User: An aspartate sits in a loop of L-rhamnose mutarotase, just ahead of two consecutive tryptophans, at the site a nanobody is designed to bind.

The target sequence is: MKRVAQVIRVRPEKLDEYRELHRNVPQPVLDTLRRCHIANYSIHLLGDRLFSYFEYHGDDLAADLARMAADEHTREWWERTDPCQQPVEEAAPGDWWTPMEQVFLME

The starting nanobody, numbered sequentially along its chain, is: EVQLVESGGGLVQPGRSLTLSCAASGFTISNYVMGWYRQAPGKQRELVAAILGDDAIYADSVKGRFTISRDNAKNSIYLQMNSLRPEDTALYYCAADYRSIARAYWGQGTQVTVSS

Predicted complex (target, then binder):
Amino acid sequence: MKRVAQVIRVRPEKLDEYRELHRNVPQPVLDTLRRCHIANYSIHLLGDRLFSYFEYHGDDLAADLARMAADEHTREWWERTDPCQQPVEEAAPGDWWTPMEQVFLME
Amino acid sequence: EVQLVESGGGLVQPGRSLTLSCAASGFTISNYVMGWYRQAPGKQRELVAAILGDDAIYADSVKGRFTISRDNAKNSIYLQMNSLRPEDTALYYCAADYRSIARAYWGQGTQVTVSS
């Protein structure tokens, strides 16, 4: 099992839109996340930063990521959420969400 | 600026081989799940092959005939397509998925046509 935490910025003019979109995430998008062994997926807002957390329970992350990207409903969903977001200043060139270092864990 | 540029498509006879290339710029492919997808007229886009590190996966319809590979020094991936069939005719896209579940980058596609 892998724990993943990531950060991105929300564009200030799109914040209300971003919140509204996530009130009713389409079921097929959620179904794809489950098929890709993603659990306990949450997104948290502070200021203009979005912090995501999820747990990966699969055996082959590359296969599951590729399967997710192939899903038409997920691609359509990203077309709605991506314009609301922008990478943080710390992001490597071409990155979207930036991974965060885990500095503590209590199971 | 992130770009993925596919090349190597063309018209080929059944049973022949073709190599597709995808050159990436604006990011380093080593940290991405890189993939090939295809879309035939009137059909949904489907995964053909994907690679992360040394781990590659393939659609059942291409296993044993197609091979995905990458060259980190050239920041490129390739698709070696052997024993081509008419049903492999499609627009082939390169894609990059960074560390998950939030975004994919897409190329414009290169056409592969397999016919007599």
């Amino acid at each position: 099992m892998k724990r993943v935490a990531q950060v991105i910025r929300v564009r200030p003019e799109k914040l209300d839109e971003y919140r509204e979109l996530h009130r009713n995430v389409p079921q097929p998008v959620l179904d794809t996340l489950r098929r890709c062994h993603i659990a306990n997926y949450s997104i948290h807002l502070l200021g203009d930063r979005l912090f995501s957390y999820f747990e990966y329970h699969g055996d082959d992350l590359a296969a599951d990521l590729a399967r997710m990207a192939a899903d038409e409903h997920t691609r359509e969903w990203w077309e709605r959420t991506d314009p609301c977001q922008q990478p943080v200043e710390e992001a490597a060139p071409g990155d979207w969400w930036t991974p965060m270092e885990q500095v503590f864990l209590m199971e | 600026e992130v770009q993925l540029v596919e090349s190597g498509g063309g018209l080929v006879q059944p049973g022949r081989s073709l190599t597709l290339s995808c050159a990436a710029s604006g990011f380093t492919i080593s940290n991405y799940v890189m993939g090939w997808y295809r879309q035939a007229p009137g059909k949904q886009r489907e995964l053909v092959a994907a690679i992360l590190g040394d781990d590659a996966i393939y659609a059942d319809s291409v296993k044993g005939r197609f091979t995905i590979s990458r060259d980190n020094a050239k920041n490129s991936i390739y698709l070696q397509m052997n024993s081509l069939r008419p049903e492999d005719t499609a627009l082939y896209y390169c894609a990059a998925d960074y560390r998950s579940i939030a975004r994919a980058y897409w190329g414009q596609g290169t056409q592969v046509t397999v016919s007599s």

How should I read the effects of mutating it?

Reply: All structures and outcomes here come from computation, so they are plausible but untested by experiment. Each variant is built on the best design so far, the working design, and compared with it. Mutations are always in the nanobody.

User: What does Y98R in CDR3 do?

Reply: Y98 rests against that aspartate, target D95, and against target P99. The variant ranks better and becomes the working design. R98 gives up the proline contact but forms a salt bridge with D95, so pairing opposite charges probably explains the gain.

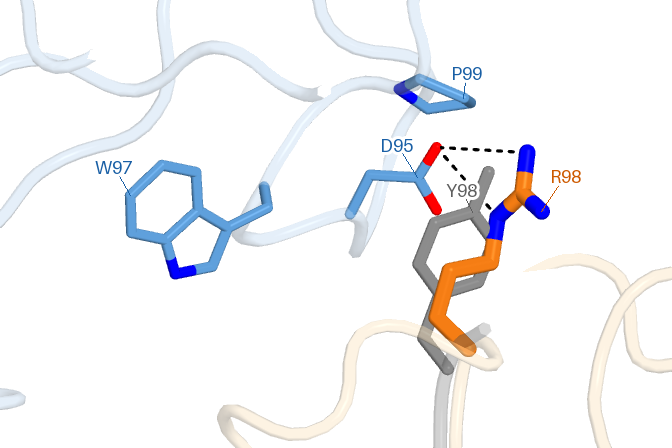
Y98R is shown with the old side chain in gray, the new one in orange, and target D95, W97 and P99 in blue. The close-ups each come from a single predicted structure, whose polar contacts are dashed; some don't hold up in repeat predictions, and the text doesn't count them.

User: What about Y32D, R98Y and S100K together?

Reply: Y32 in CDR1 hydrogen-bonds to target D95 and the backbone of target G94, R98 holds its salt bridge, and S100 grazes target Q6, F54 and W97. Predicted binding is far weaker, and no reliable complex emerges. Removing a positive charge near target D95 while adding a negative one may hurt, but the three effects cannot be separated.

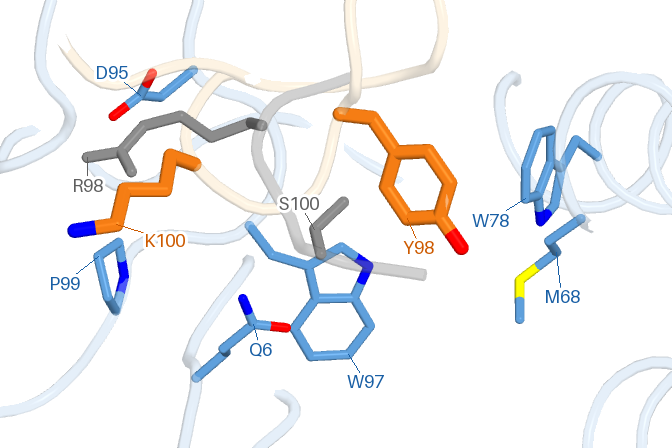
R98Y and S100K are overlaid on the earlier pose, near target Q6, D95, W97 and P99.

User: And F27Q in CDR1?

Reply: F27 only brushes target P93 and G94. With glutamine the design ranks worse, and its placement becomes uncertain. Such light contacts hardly explain the loss, though the aromatic ring may help hold CDR1 in shape.

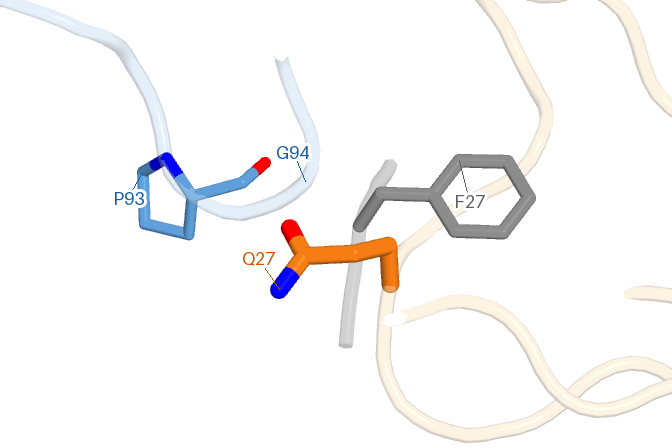
F27Q appears beside target P93 and G94.

User: How does the combination of R98H, R99Y and I101R fare?

Reply: R98 pairs with target D95, R99 leans on target L65, and I101 sits in a pocket formed by target I38, Y41, F54 and M68. Predicted affinity falls sharply, leaving no dependable contacts to read. Burying a charge in that hydrophobic pocket is a plausible cause, as is losing the salt bridge.

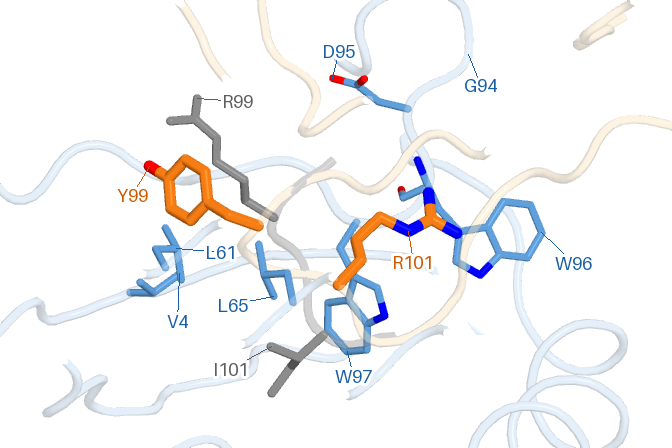
I101R and R99Y are laid onto the earlier pose, with target L61, L65, W96 and W97.

User: What happens with R99Y alone?

Reply: R99 lies against target L65, in a helix. The ranking is essentially unchanged, and the working design keeps arginine. Tyrosine touches both L61 and L65 of the target, suggesting that either side chain can cover this surface. The previous loss therefore probably involves the other mutations.

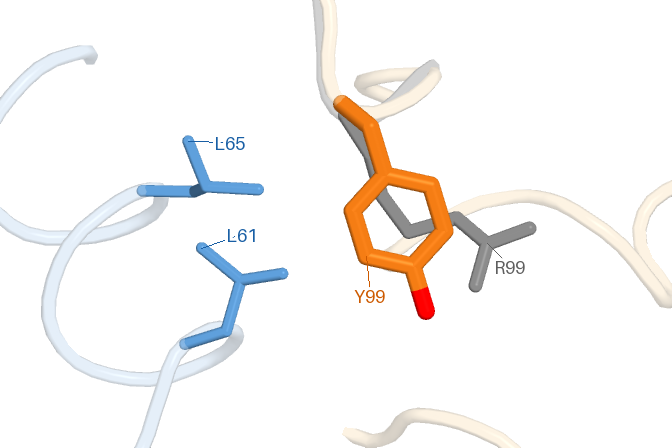
R99Y is drawn with target L61 and L65.

User: What does Y32L do?

Reply: Y32 makes hydrogen bonds to target G94 and D95. Predicted binding is weaker with leucine, and the nanobody has no well-defined position. A leucine side chain cannot hydrogen-bond, so this part of the target loop seems to prefer a polar partner.

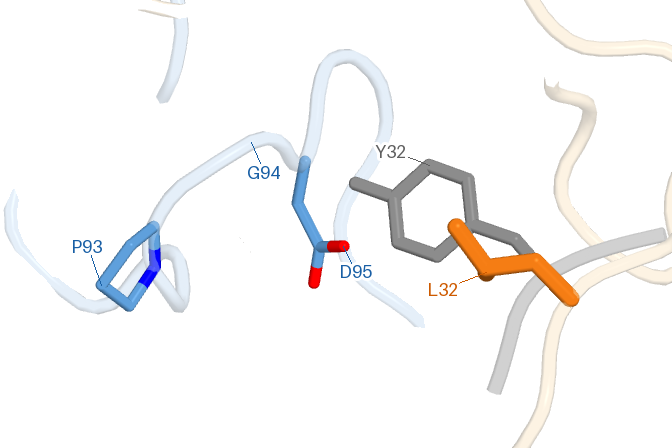
Y32L is shown next to target P93, G94 and D95.

User: Suppose Y32S, V33Y, R98H and R103M come together?

Reply: Y32 and R98 both engage target D95, and V33 touches target A62. R103 lies against target W96 and forms a salt bridge with target D82. This variant ranks far worse, with no trustworthy binding arrangement. It changes the partners of both aspartates and adds bulk beside a helix, any of which could contribute.

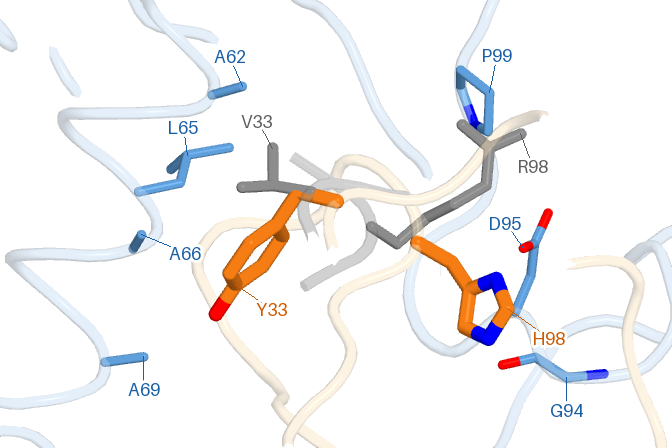
R98H and V33Y appear with target A62, L65, A66 and D95.

User: And Y105P, at the end of CDR3?

Reply: Y105 hydrogen-bonds to the backbone of target G94. Proline brings a large fall in predicted affinity, and the interface is unresolved. It lacks the tyrosine hydroxyl and also constrains the nanobody backbone, so either a lost bond or a distorted loop could be responsible.

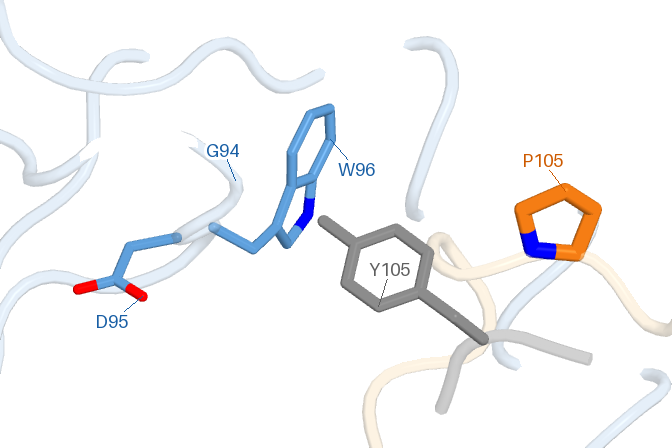
Y105P is superimposed on the earlier pose beside target G94, D95 and W96.

User: What comes of I101T?

Reply: I101 occupies the pocket of target I38, Y41, F54 and M68. Predicted binding is much weaker, and the nanobody cannot be placed reliably. Threonine is branched like isoleucine but smaller and polar, which suggests that the pocket needs to be filled with hydrocarbon.

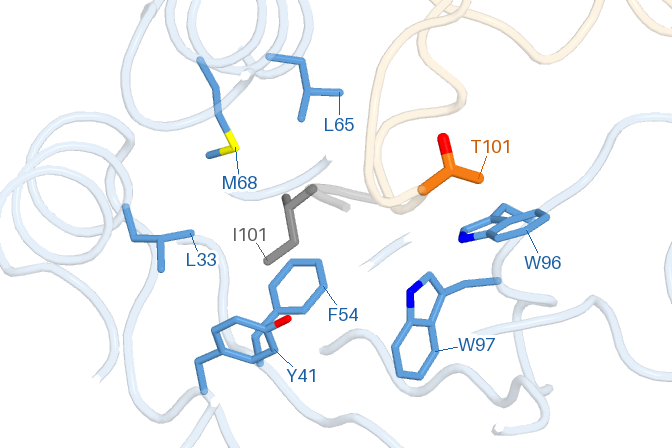
I101T is set on the earlier pose among target L33, Y41, F54 and M68.

User: How about R103L?

Reply: R103 contacts target W96 and pairs with target D82. The variant ranks far worse, and its geometry is uncertain. Leucine could offer nonpolar contact to a tryptophan, but it probably leaves the aspartate without a positive partner.

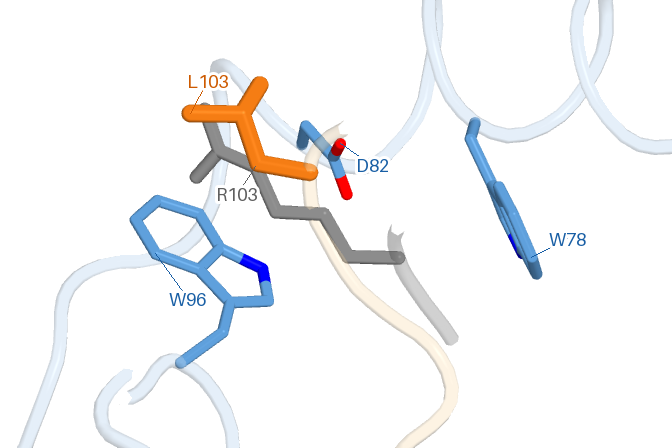
R103L is shown with target W78, D82 and W96.

User: What is the effect of S100R?

Reply: S100 makes only glancing contact with target Q6, F54 and W97. Predicted affinity falls steeply, with no clear docking position. Serine sits right beside the residue that enters the pocket, where a long, charged side chain probably has too little room.

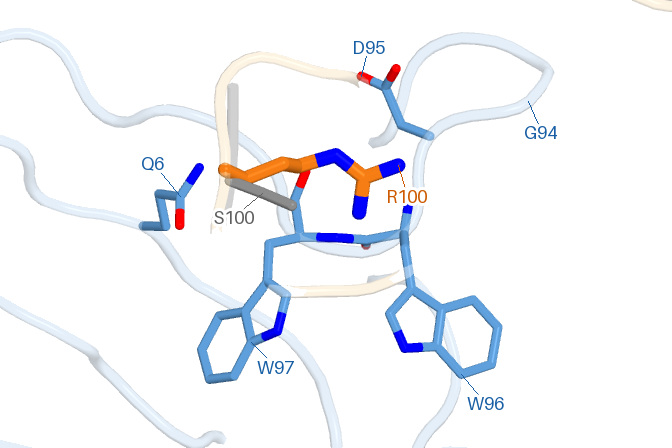
S100R appears near target Q6, D95, W96 and W97.

User: What if R98K, I101W, A102I and R103H are combined?

Reply: R98 and R103 pair with target D95 and D82 respectively, and I101 fills the pocket. A102 touches target W97 and hydrogen-bonds through its backbone to target W78. The combination ranks far worse and yields no credible interface. Larger side chains at 101 and 102 may overcrowd the site, although the altered charge pairs could matter too.

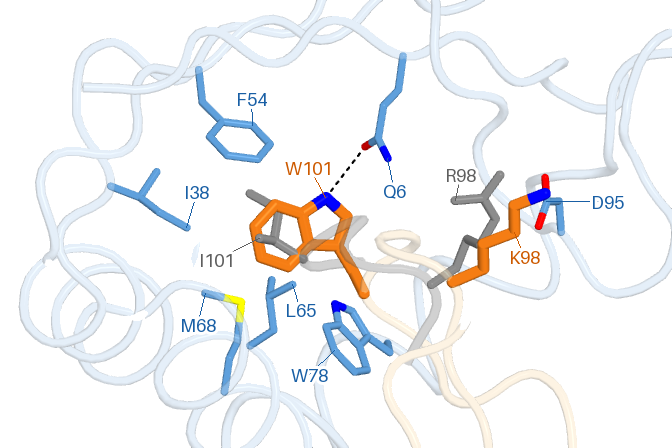
I101W and R98K are drawn with target I38, F54, M68, W78 and D95.

User: And A50L, I101L and Y105A as a set?

Reply: A50 in CDR2 just reaches target A66, I101 sits in the pocket, and Y105 bonds to the backbone of target G94. Predicted binding is far weaker, and the new contacts cannot be trusted. Added bulk at 50, a reshaped pocket residue and the missing tyrosine are all candidates, and this variant isolates none of them.

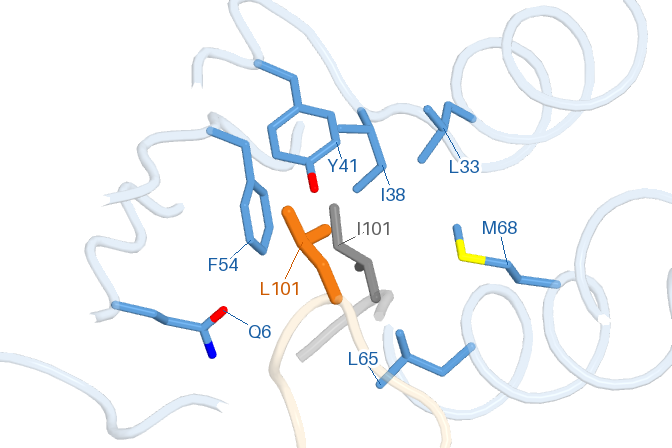
I101L is overlaid on the earlier pose among target L33, I38, Y41, F54 and M68.

User: What does A102M do?

Reply: A102 nestles against target W97, with its backbone bonded to target W78. With methionine the design ranks far worse and lacks a settled binding mode. The space by these tryptophans likely admits only a small side chain.

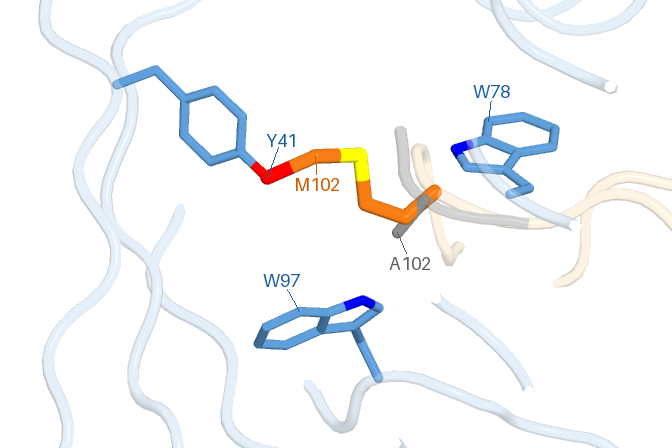
A102M is shown with target Y41, W78 and W97.

User: How does A50R fare?

Reply: A50 has just a faint contact with target A66. There is a large fall in predicted affinity, and the complex is poorly defined. That contact is little to lose, so the likelier problem is that arginine keeps the target helix from lying close to the nanobody.

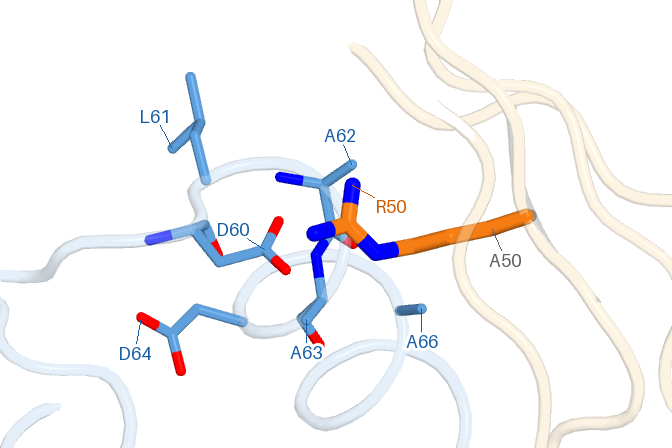
A50R is placed on the earlier pose beside target A62, A63, D64 and A66.

User: What about Y32R, I101L and A102S together?

Reply: Y32 hydrogen-bonds to target G94 and D95, I101 fills the pocket, and A102 contacts target W78 and W97. Predicted binding is far stronger, and all three mutations join Y98R in the working design.

R32 forms a salt bridge with target D95 and hydrogen-bonds to the backbone of target P93 and G94. L101 keeps the same pocket partners, while S102 rests against target W96. Nearby, R98 gives up its salt bridge and settles against target W96 with a backbone-to-backbone hydrogen bond, as R103 leaves that tryptophan. The backbone of R99 gains a bond to target Q6.

Arginine may suit position 32 because it keeps hydrogen bonding and adds a complementary charge, but no single mutation can be credited. Leucine is evidently compatible with the pocket here, which casts suspicion on A50L or Y105A in the earlier set.

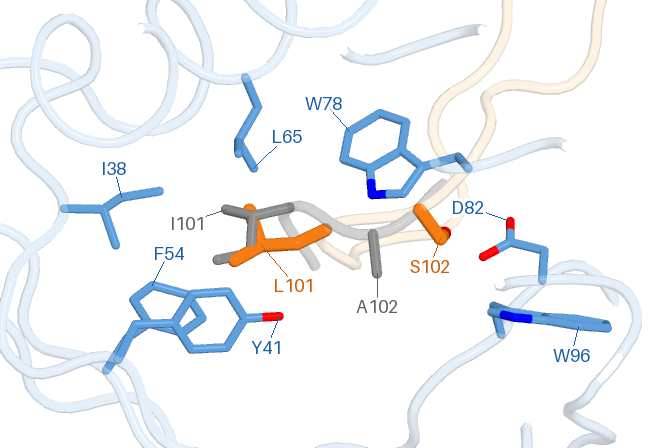
I101L and A102S appear with target I38, Y41, F54, W78 and W96.

User: What happens with V33I, D97I, S100A and R103G?

Reply: In the working design, V33 touches target A62, D97 has no consistent target partner, and S100 lies against target W97 and bonds to its backbone. R103 contacts target W78 and forms salt bridges with target E79 and D82. The variant ranks better, so all four mutations are kept.

I33 reaches target A62 and L65, and I97 meets target A66, plausibly improving the nonpolar fit along that helix. A100 contacts target Q6, while G103 only skims target W78. The backbone bond to target Q6 passes from R99 to L101, and R99 gains contact with target P99. R32 loses its hydrogen bond to target G94, as does R98 to target W96.

R98 now forms a salt bridge with target D82, which may explain why losing R103 is tolerated here although R103L ranks far worse. The separate contribution of each mutation remains unknown.

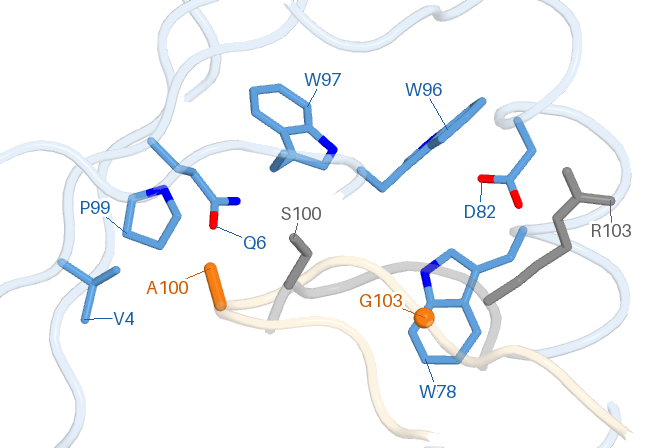
R103G and S100A are shown with target Q6, W78, D82, W96 and W97.

User: Which design is best overall?

Reply: It is that variant, which ranks far better than the start and has a confidently predicted interface. It carries Y32R, V33I, D97I, Y98R, S100A, I101L, A102S and R103G.

Its sequence is: EVQLVESGGGLVQPGRSLTLSCAASGFTISNRIMGWYRQAPGKQRELVAAILGDDAIYADSVKGRFTISRDNAKNSIYLQMNSLRPEDTALYYCAAIRRALSGAYWGQGTQVTVSS

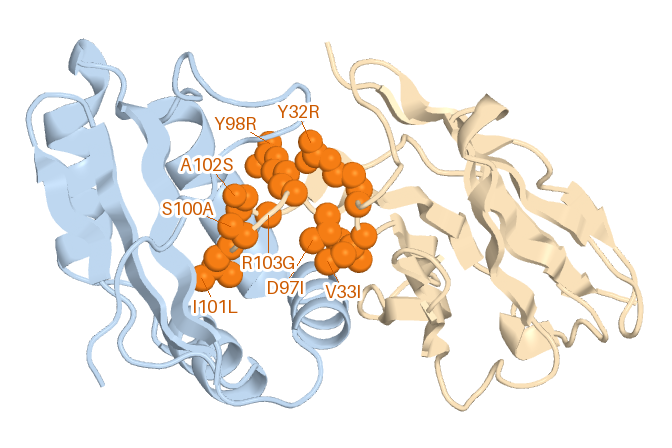
The whole final complex shows the target in pale blue and the nanobody in pale orange, with side chains that differ from the start as orange spheres.

User: What does this target want from a binder?

Reply: The predictions favor leucine or isoleucine at nanobody position 101, in the hydrophobic pocket around target Y41, F54 and M68, flanked by small residues such as alanine or serine at 100 and 102. They also favor positive partners for the two aspartates: in the best design, R32 and R99 pair with target D95, and R98 with target D82. The target loop's backbone takes hydrogen bonds from R32 and Y105.

Along the target helix from A62 to A70, the favored surface is largely nonpolar, supplied by nanobody I33, L47, L52, I57 and I97. Framework Y37 and Q44 add hydrogen bonds to target A66 and E72, though no variant tests them.

The predictions argue for keeping F27 and Y105, and against long side chains at 50, 100 or 102, a polar residue at 101, a purely nonpolar one at 32, or removing an aspartate's positive partner when no other can take its place.